The surface that this binder comes to cover is helical, mixing charged and polar side chains with leucines and other hydrophobic groups. It belongs to virB7, a putative lipoprotein of the type IV secretion system from Moraxella.

Target sequence: MKKLIITASALIALAGCSEKTYTADYLLTDKAKRMEILEACKANKQSTENCTNANTAQAAINRNITAKKNELNHLKYKLLKRQQMNQQFQNSLFKEQGIAQEKELAEKVAKAELALENAKSQ

The binder is a nanobody of 116 residues, whose framework supports the loops CDR1, CDR2 and CDR3.

Starting sequence: EVQLVESGGGLVQAGGSLGLSCSASGLILSNAATGWYRQAPGKQREFVARIVSSGITVYADTVKGRFTISRDNAKNTVYLQMNSLKPEDTAVYYCSSWETVTDDYWGQGTLVTVSS

Predicted starting complex, target first:
């Protein structure tokens, strides 16, 4: 009877009536819950399904952060190259167009910086 | 070694003004894109303003018309003039500068507190 009670209590605790299952899509939007679940997974205190879903959500977030960083770096490279060309070829047919393109690239870099910060906060 | 040093932070009343400075050593700011970022306690860092090597300026929408970024090439210093300050402008302000695609150089930050 004590062994059955302990076994039943362990099964009840593992099945946890208070343990809610969260989808990966939900955990994309709820950073606090995602982080809570991921920490519990490291301690073996969370369901396999929630650990899988939280890791899936975090992996998607990490991919998006990498994508935003790559876009930012690409735009920085373009801006630096445009600046070098504008400095080197000031007597070209492209002088006014080159200055306008530099300004446009500087604005795109600023927007990409914001996109990266938003991705990091998700 | 590159160093960026911010100065000019402090306490100011709402509606007031402050000027921030970012002095550089080991980096020529006229060859760089230099900007200001800010981070309020418990919030993510956000872009404020940038001046690129050519002198083109870019501003965040939240500060357009109130803040002005400028550069003194002889002093190797970038400035942020902040006017019509609001309590929501309270943050640590960071100077950041880059010449290449690699990670930005950053200063230590200067605290701006805008009281109501």
């Amino acid at each position: 009877m004590k062994k059955l009670i302990i076994t039943a209590s362990a099964l009840i605790a593992l099945a946890g009536c208070s343990e809610k299952t969260y989808t990966a899509d939900y955990l994309l939007t709820d950073k606090a819950k995602r982080m809570e679940i991921l920490e519990a997974c490291k301690a073996n205190k969370q369901s396999t399904e929630n650990c899988t879903n939280a890791n899936t959500a975090q992996a998607a977030i990490n991919r998006n952060i990498t994508a935003k960083k790559n876009e930012l770096n690409h735009l920085k490279y373009k801006l630096l190259k445009r600046q070098q060309m504008n400095q080197q070829f000031q007597n070209s047919l492209f002088k006014e167009q080159g200055i306008a393109q530099e300004k446009e690239l500087a604005e795109k870099v600023a927007k990409a910086e914001l996109a990266l910060e938003n991705a990091k906060s998700q | 070694e590159v160093q960026l040093v911010e100065s000019g932070g402090g306490l100011v009343q709402a509606g007031g003004s402050l000027g921030l400075s970012c002095s550089a050593s080991g980096l020529i700011l006229s060859n760089a894109a230099t900007g200001w970022y800010r981070q309020a306690p418990g919030k993510q860092r956000e872009f404020v303003a940038r001046i690129v090597s050519s002198g083109i300026t870019v501003y965040a929408d939240t500060v357009k018309g109130r803040f002005t970024i400028s550069r003194d090439n002889a002093k190797n210093t970038v400035y942020l003039q902040m006017n019509s300050l609001k309590p929501e402008d309270t943050a640590v302000y960071y100077c950041s500068s880059w010449e290449t695609v690699t990670d930005d150089y950053w200063g230590q930050g200067t605290l701006v507190t805008v009281s109501s």

Residues are numbered sequentially along each chain, without an antibody numbering scheme. Every structure and binding outcome here is a prediction, with no measurement behind it. Each variant adds binder mutations to the running best, initially the starting design, and is compared with it.

## Variant 1: R50S and W98S

Set against the starting design, R50S with W98S is predicted to bind worse. Small serines replace a long, charged side chain in CDR2 and a broad aromatic one in CDR3. Neither design can be placed reliably on the target, so contacts cannot explain the loss. The starting design stays.

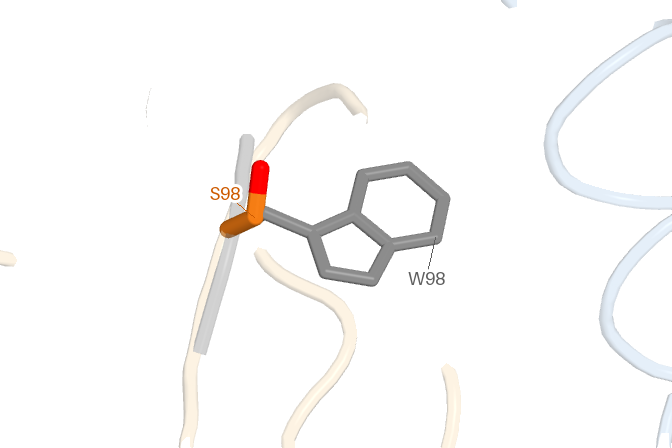
W98S, with the old binder laid onto the new pose, the old side chain gray and the new one orange; target residues, blue in close-ups, are too distant to appear here. These views use one predicted model apiece and draw its polar contacts as dashes; a bond that most other predictions lack is treated as absent in the text.

## Variant 2: R50P and T100E

The expected effect of R50P and T100E on affinity is detrimental. Proline constrains the CDR2 backbone, and glutamate adds negative charge to CDR3. Either could matter, but the binding geometry remains uncertain, and neither is kept.

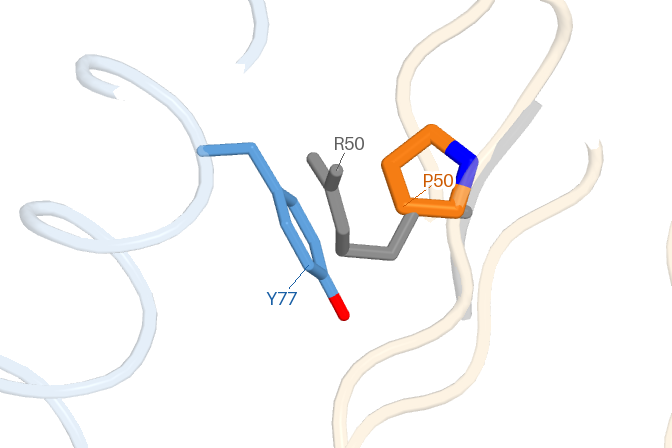
R50P near target Y77, with the old binder laid onto the new pose.

## Variant 3: W98F and T100R

Modeled together, W98F and T100R appear to enhance binding. The nanobody now has a credible position on the target. In CDR3, F98 lies against target K76, L79, L80 and V109, a sensible home for an aromatic ring, since even lysine offers a hydrocarbon stem. Binder R100 only grazes target L80. The credit cannot be divided between the mutations, and both enter the running best.

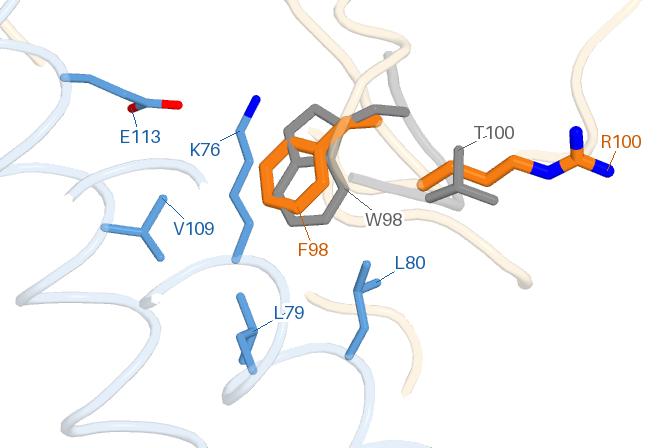
W98F and T100R beside target K76, L79, L80, V109 and E113.

## Variant 4: I56V

Swap in I56V and the nanobody ends up a stronger predicted binder. This CDR2 side chain loses a carbon, keeping its contact with target K103 but giving up target I99. Meanwhile, binder S53 gains a backbone hydrogen bond to target E102, and framework Q44 meets target E117. The smaller residue may let the loop settle more favorably. V56 is carried forward.

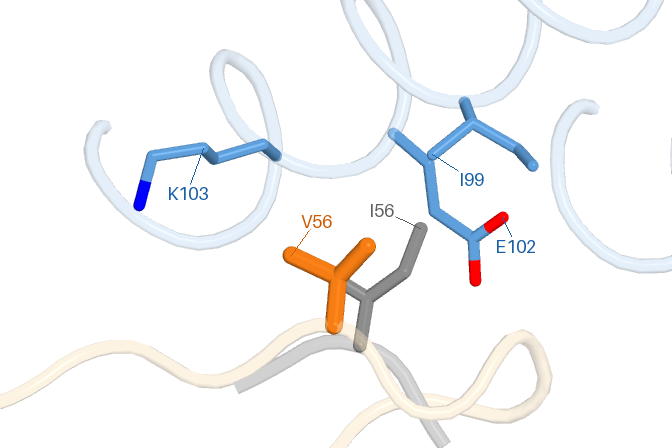
I56V beside target I99, E102 and K103.

## Variant 5: S53T, T57S and R100P

With S53T, T57S and R100P, computed affinity is far lower. In the running best, CDR2 residue S53 hydrogen-bonds to target Q83, Q87 and E102, and binder T57 makes a backbone hydrogen bond to target K103. The variant has no dependable placement. An added methyl could crowd CDR2, or proline could distort CDR3, but the cause is unresolved and the set is dropped.

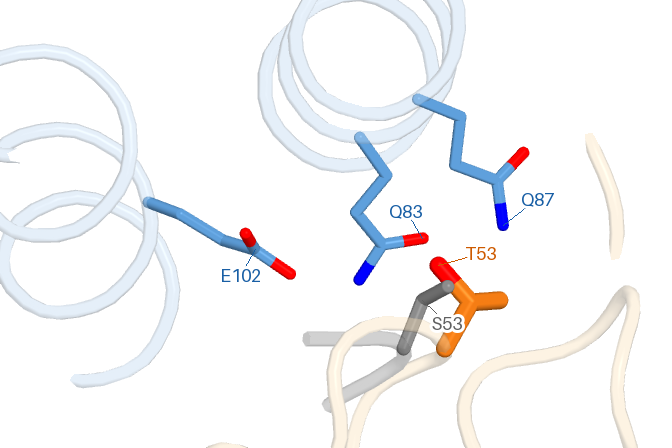
S53T with target Q83, Q87 and E102.

## Variant 6: V52T, S54T and R100Y

The predicted outcome of V52T, S54T and R100Y is a large loss of binding. Beforehand, binder V52 rests against target L79 and E102, binder S54 hydrogen-bonds to that glutamate, and binder R100 sits at the interface's edge. Afterward, no reliable complex emerges to show which mutation is responsible. None is retained.

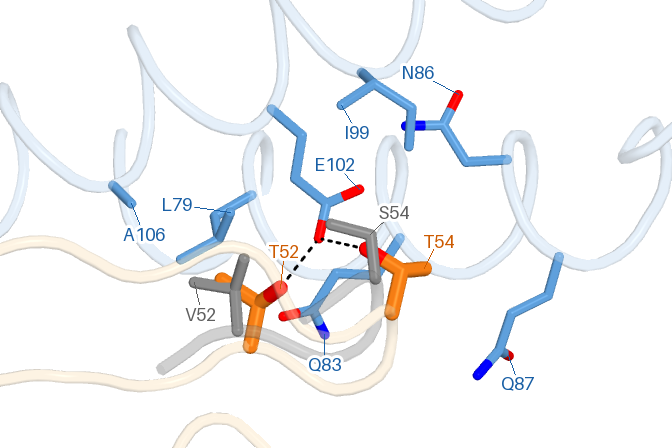
V52T and S54T amid target residues including L79, Q83, Q87 and E102.

## Variant 7: S54T and R100K

Against the running best, S54T with R100K is computed to bind worse. Binder T54 keeps a side-chain hydrogen bond to target E102, but the backbone bonds from binder positions 53 and 54 to that glutamate disappear, as does the contact of framework Q44 with target E117. Binder K100 brushes the same residues as arginine, so the disturbance in CDR2 seems the likelier cause. Both mutations are discarded.

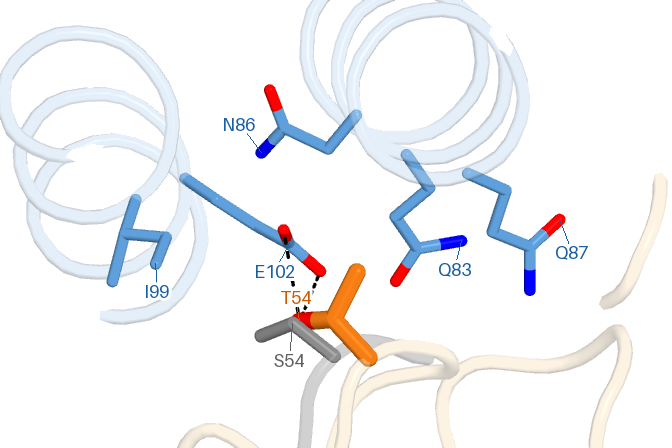
S54T with target Q83, N86, Q87, I99 and E102.

## Variant 8: S54V

S54V has a detrimental effect on predicted affinity. Valine has no hydroxyl to offer target E102, and the position trades its hydrogen bonds there for contact with target N86. Neighboring binder S53 also loses its bond to target Q87. This single mutation suggests that the hydroxyl matters, and serine stays.

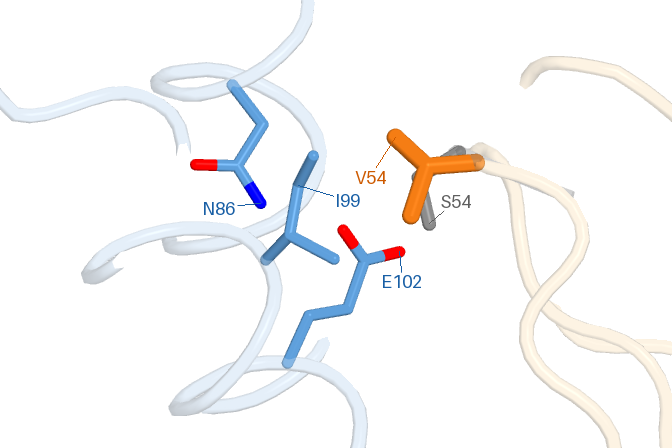
S54V near target N86, I99 and E102.

## Variant 9: V56E and F98V

When V56E and F98V are modeled, they appear to impair binding. Binder E56 gains a salt bridge, a pairing of opposite charges, with target K103. However, binder V98 no longer reaches target L79 or L80, and binder V101 loses its hold on target K76. Lost packing plausibly outweighs the new charge pair, though neither mutation is isolated. The running best stands.

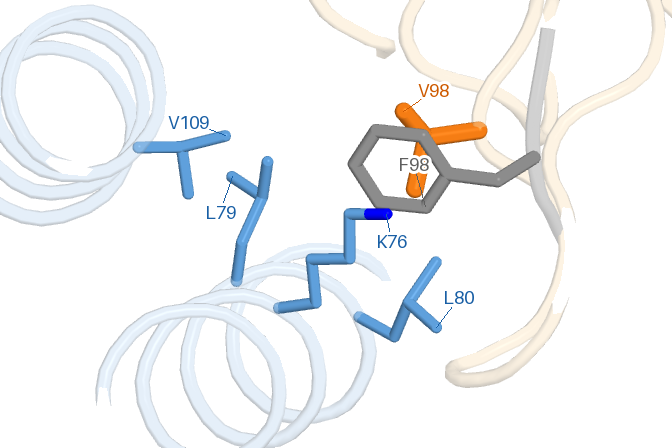
F98V facing target K76, L79, L80 and V109.

## Variant 10: S53H

Introduce S53H and predicted binding becomes far weaker. Histidine touches target Q83 and Q87 but reproduces none of serine's hydrogen bonds. The damage spreads to the other loops: binder S30 and V101 lose backbone bonds to target Q87 and K76, respectively, and binder F98 leaves target L79. The ring probably needs more room than this polar site allows, so S53 remains.

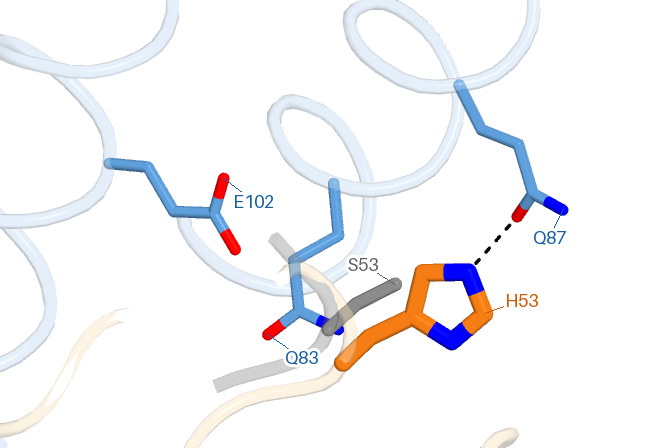
S53H beside target Q83, Q87 and E102.

## Variant 11: S30G and F98G

For S30G with F98G, expected affinity is far below that of the running best. Binder S30 had supplied a backbone hydrogen bond from CDR1 to target Q87, while binder F98 had covered target K76, L79 and L80. With the glycines, the nanobody's placement becomes uncertain. Removing the ring is a plausible cause, although looser loops may contribute. Neither mutation survives.

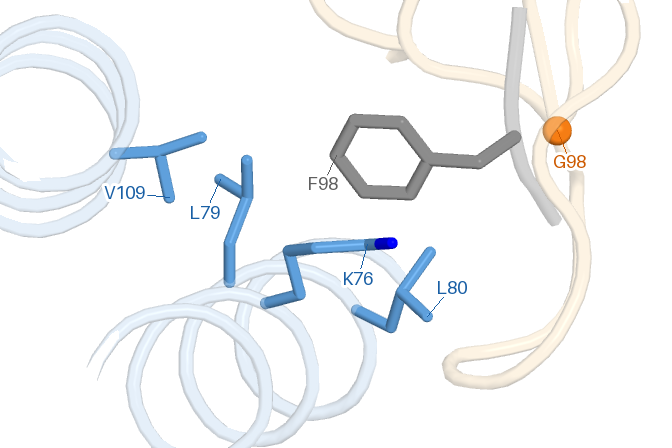
F98G near target K76, L79, L80 and V109, with the variant laid onto the earlier design's pose.

## Variant 12: A32Y and S54R

A32Y and S54R bring a large loss in modeled engagement of the target. Tyrosine replaces a CDR1 alanine that only skims target Q83, and arginine replaces the serine bonded to target E102. Although arginine complements glutamate in charge, these bulky residues may not fit. No trustworthy placement is available to check this, and both are dropped.

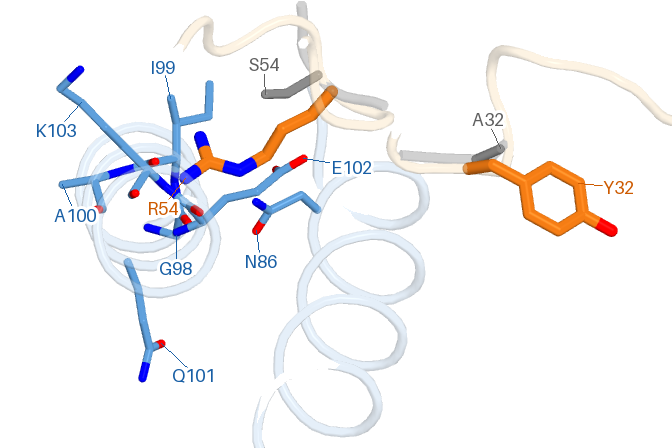
S54R and A32Y, with the variant laid onto the earlier design's pose and target residues including N86, I99, E102 and K103.

## Variant 13: A33V, V52T and S54T

Compared with the running best, the combination of A33V, V52T and S54T is predicted to bind better. In CDR1, V33 packs against target L79, which alanine hardly reached. Binder T52 and T54 each hydrogen-bond to target E102 and lean on target Q83. Binder S53 gains a bond to that glutamine, although it and binder S30 lose theirs to target Q87.

The same threonines fare badly alongside R100Y in variant 6, so their value seems to depend on the accompanying mutations. Perhaps V33 helps by taking over the contact with target L79 that V52 supplied. All three are carried forward.

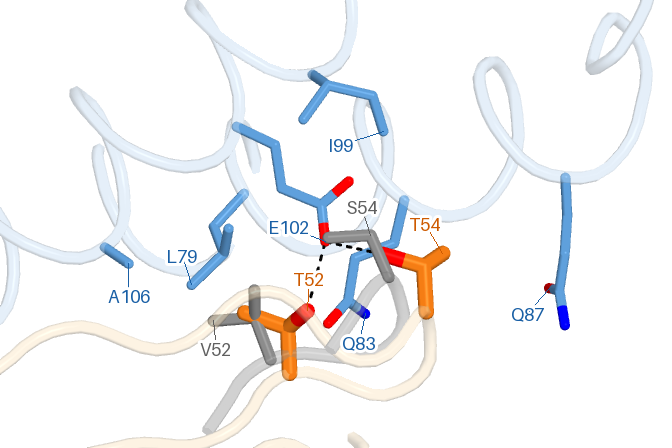
V52T and S54T with target L79, Q83, Q87, I99, E102 and A106.

## Variant 14: R50L and D103P

The computed effect of R50L and D103P on affinity is beneficial. Binder R50 gives up a salt bridge with target E113 and a hydrogen bond to the backbone of target A106, while leucine makes only light contact. In exchange, framework Y37 and R45 meet target L114, and binder F98 reaches target V109.

Better hydrophobic packing may repay the lost polar bonds. Binder P103 has no lasting target contact but could stiffen CDR3, so either mutation may be responsible. Both join the running best.

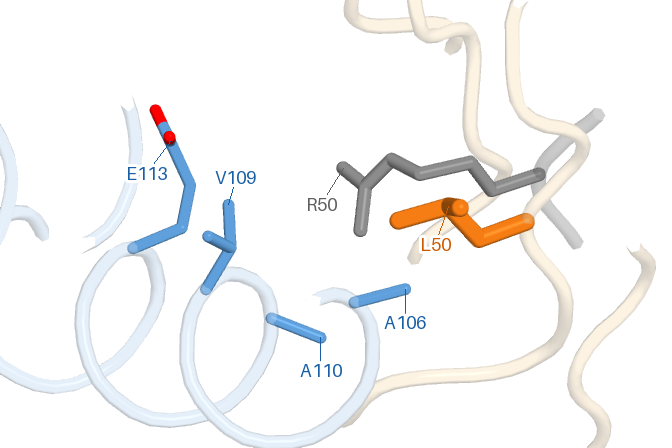
R50L beside target A106, V109, A110 and E113.

## Variant 15: F98L and D104M

Here F98L and D104M are modeled, and they appear to impair binding severely. Binder L98 still touches target K76 but loses target L80 and V109. Binder M104 removes an unfavorable negative charge near target E113, yet also sacrifices the salt bridge to target K76. New hydrogen bonds from binder Y37 and S96 to target E113 apparently cannot compensate. The blame cannot be apportioned, and the pair is rejected.

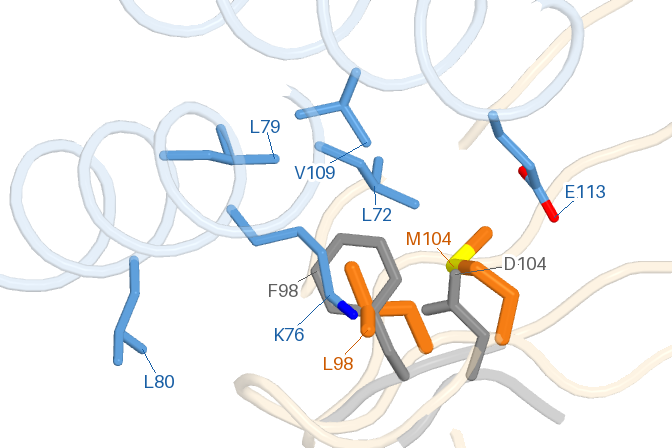
F98L and D104M with target L72, K76, L79, L80, V109 and E113.

## Variant 16: T102S

Put in T102S and the nanobody is expected to bind much like the running best. This CDR3 threonine only brushes target N73 and K76, and serine still brushes the lysine, so the methyl seems dispensable. A salt bridge from framework R45 to target E117 disappears without evident cost. T102 stays.

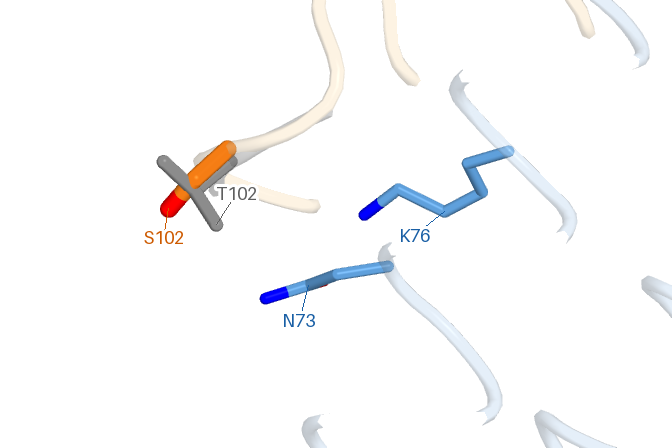
T102S near target N73 and K76.

## Variant 17: R100K

With R100K alone, predicted affinity is similar to that of the running best. Lysine preserves the positive charge and the glancing contact with target K76 and L80, though binder R45 again loses its salt bridge. This supports suspecting S54T in variant 7, with the caution that the surrounding sequence has changed. R100 is retained.

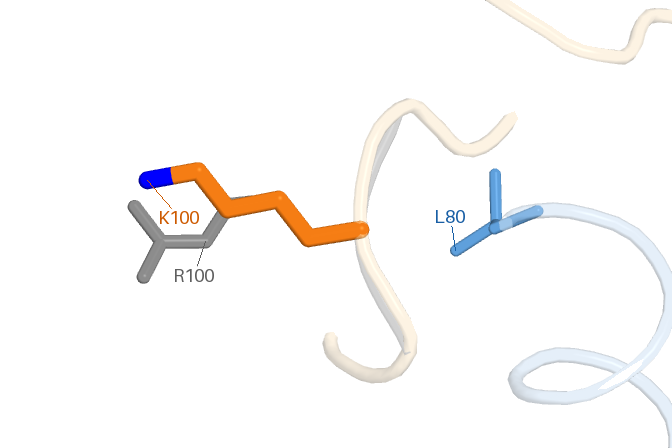
R100K beside target L80.

## Variant 18: F98W

The modeled outcome of F98W is essentially no change in binding. Tryptophan covers target K76, L80 and V109, as phenylalanine does, and adds target L79. Either aromatic ring seems adequate here, which cautions against crediting variant 3 to W98F alone. The running best keeps F98.

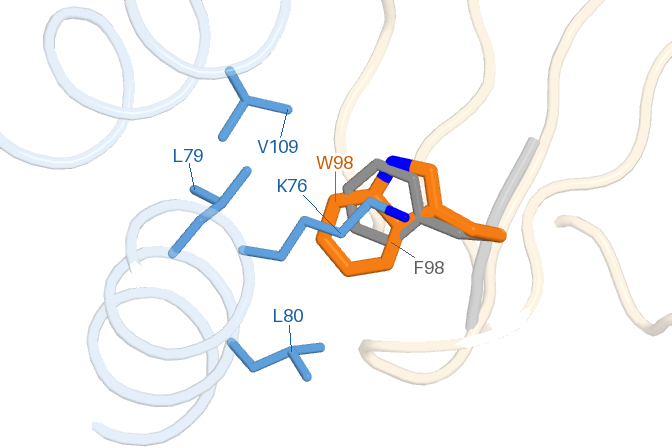
F98W facing target K76, L79, L80 and V109.

## Variant 19: F98W and R100L

Relative to the running best, F98W with R100L is predicted to bind worse. Binder W98 makes the same contacts as in variant 18, but binder L100 loses the faint contact with target K76, and framework W106 parts from target E117. Since F98W alone is neutral, the loss points to R100L, at least alongside tryptophan. A charged residue may suit this peripheral position better, although its sparse contacts do not show why. Neither mutation is adopted.

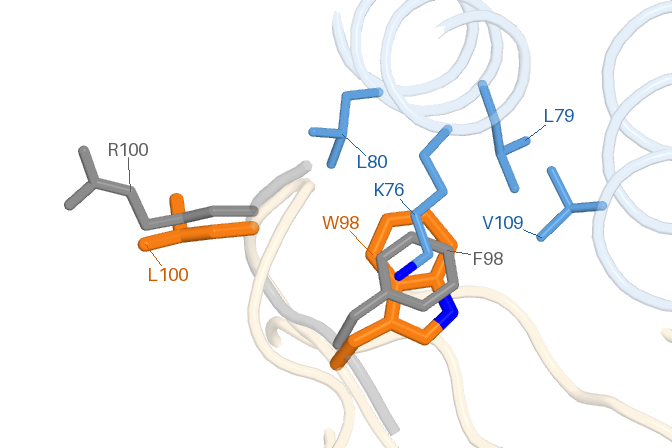
F98W and R100L with target K76, L79, L80 and V109.

## What the target asks of a binder

The best design overall is variant 14, which carries A33V, R50L, V52T, S54T, I56V, W98F, T100R and D103P. It is predicted to bind far better than the starting design, and its interface is modeled with confidence.

Final sequence: EVQLVESGGGLVQAGGSLGLSCSASGLILSNAVTGWYRQAPGKQREFVALITSTGVTVYADTVKGRFTISRDNAKNTVYLQMNSLKPEDTAVYYCSSFERVTPDYWGQGTLVTVSS

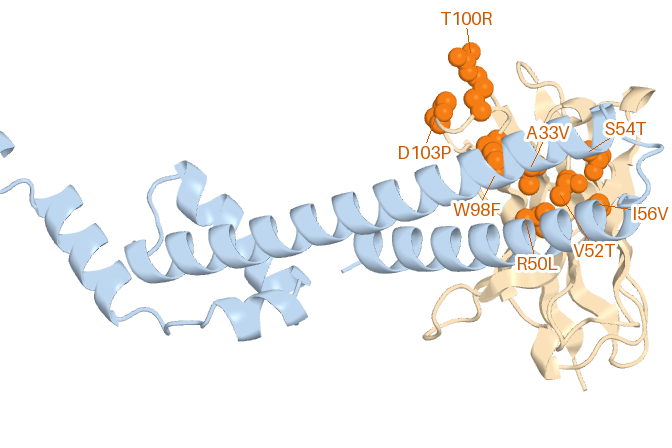
The whole final complex, with the target pale blue, the binder pale orange and the side chains that differ from the start as orange spheres.

The predictions favor an aromatic ring at binder position 98, lying against target K76, L80 and V109, with binder V33 covering nearby target L79. Phenylalanine and tryptophan both serve. Binder V101 and D104 also hold target K76, through a backbone hydrogen bond and a salt bridge, respectively. At the edge, binder position 100 does best with arginine or lysine, while position 102 accepts threonine or serine.

Around target Q83 and E102, the favored CDR2 residues are small and carry hydroxyls: T52, S53 and T54, with the threonines succeeding in company with V33. Valine is preferred to isoleucine at binder position 56, beside target K103. The framework contributes too, with Y37, R45, F47 and W106 spread over target A110, E113, L114 and E117.

The predictions argue against bulky residues at binder positions 53 and 54, against removing the hydroxyl at 54, and against losing the ring at 98, although much of that evidence comes from combined mutations. They also discourage choosing a mutation for its salt bridge alone: on this surface, the favored designs preserve hydrophobic packing and closely fitted hydrogen bonds together.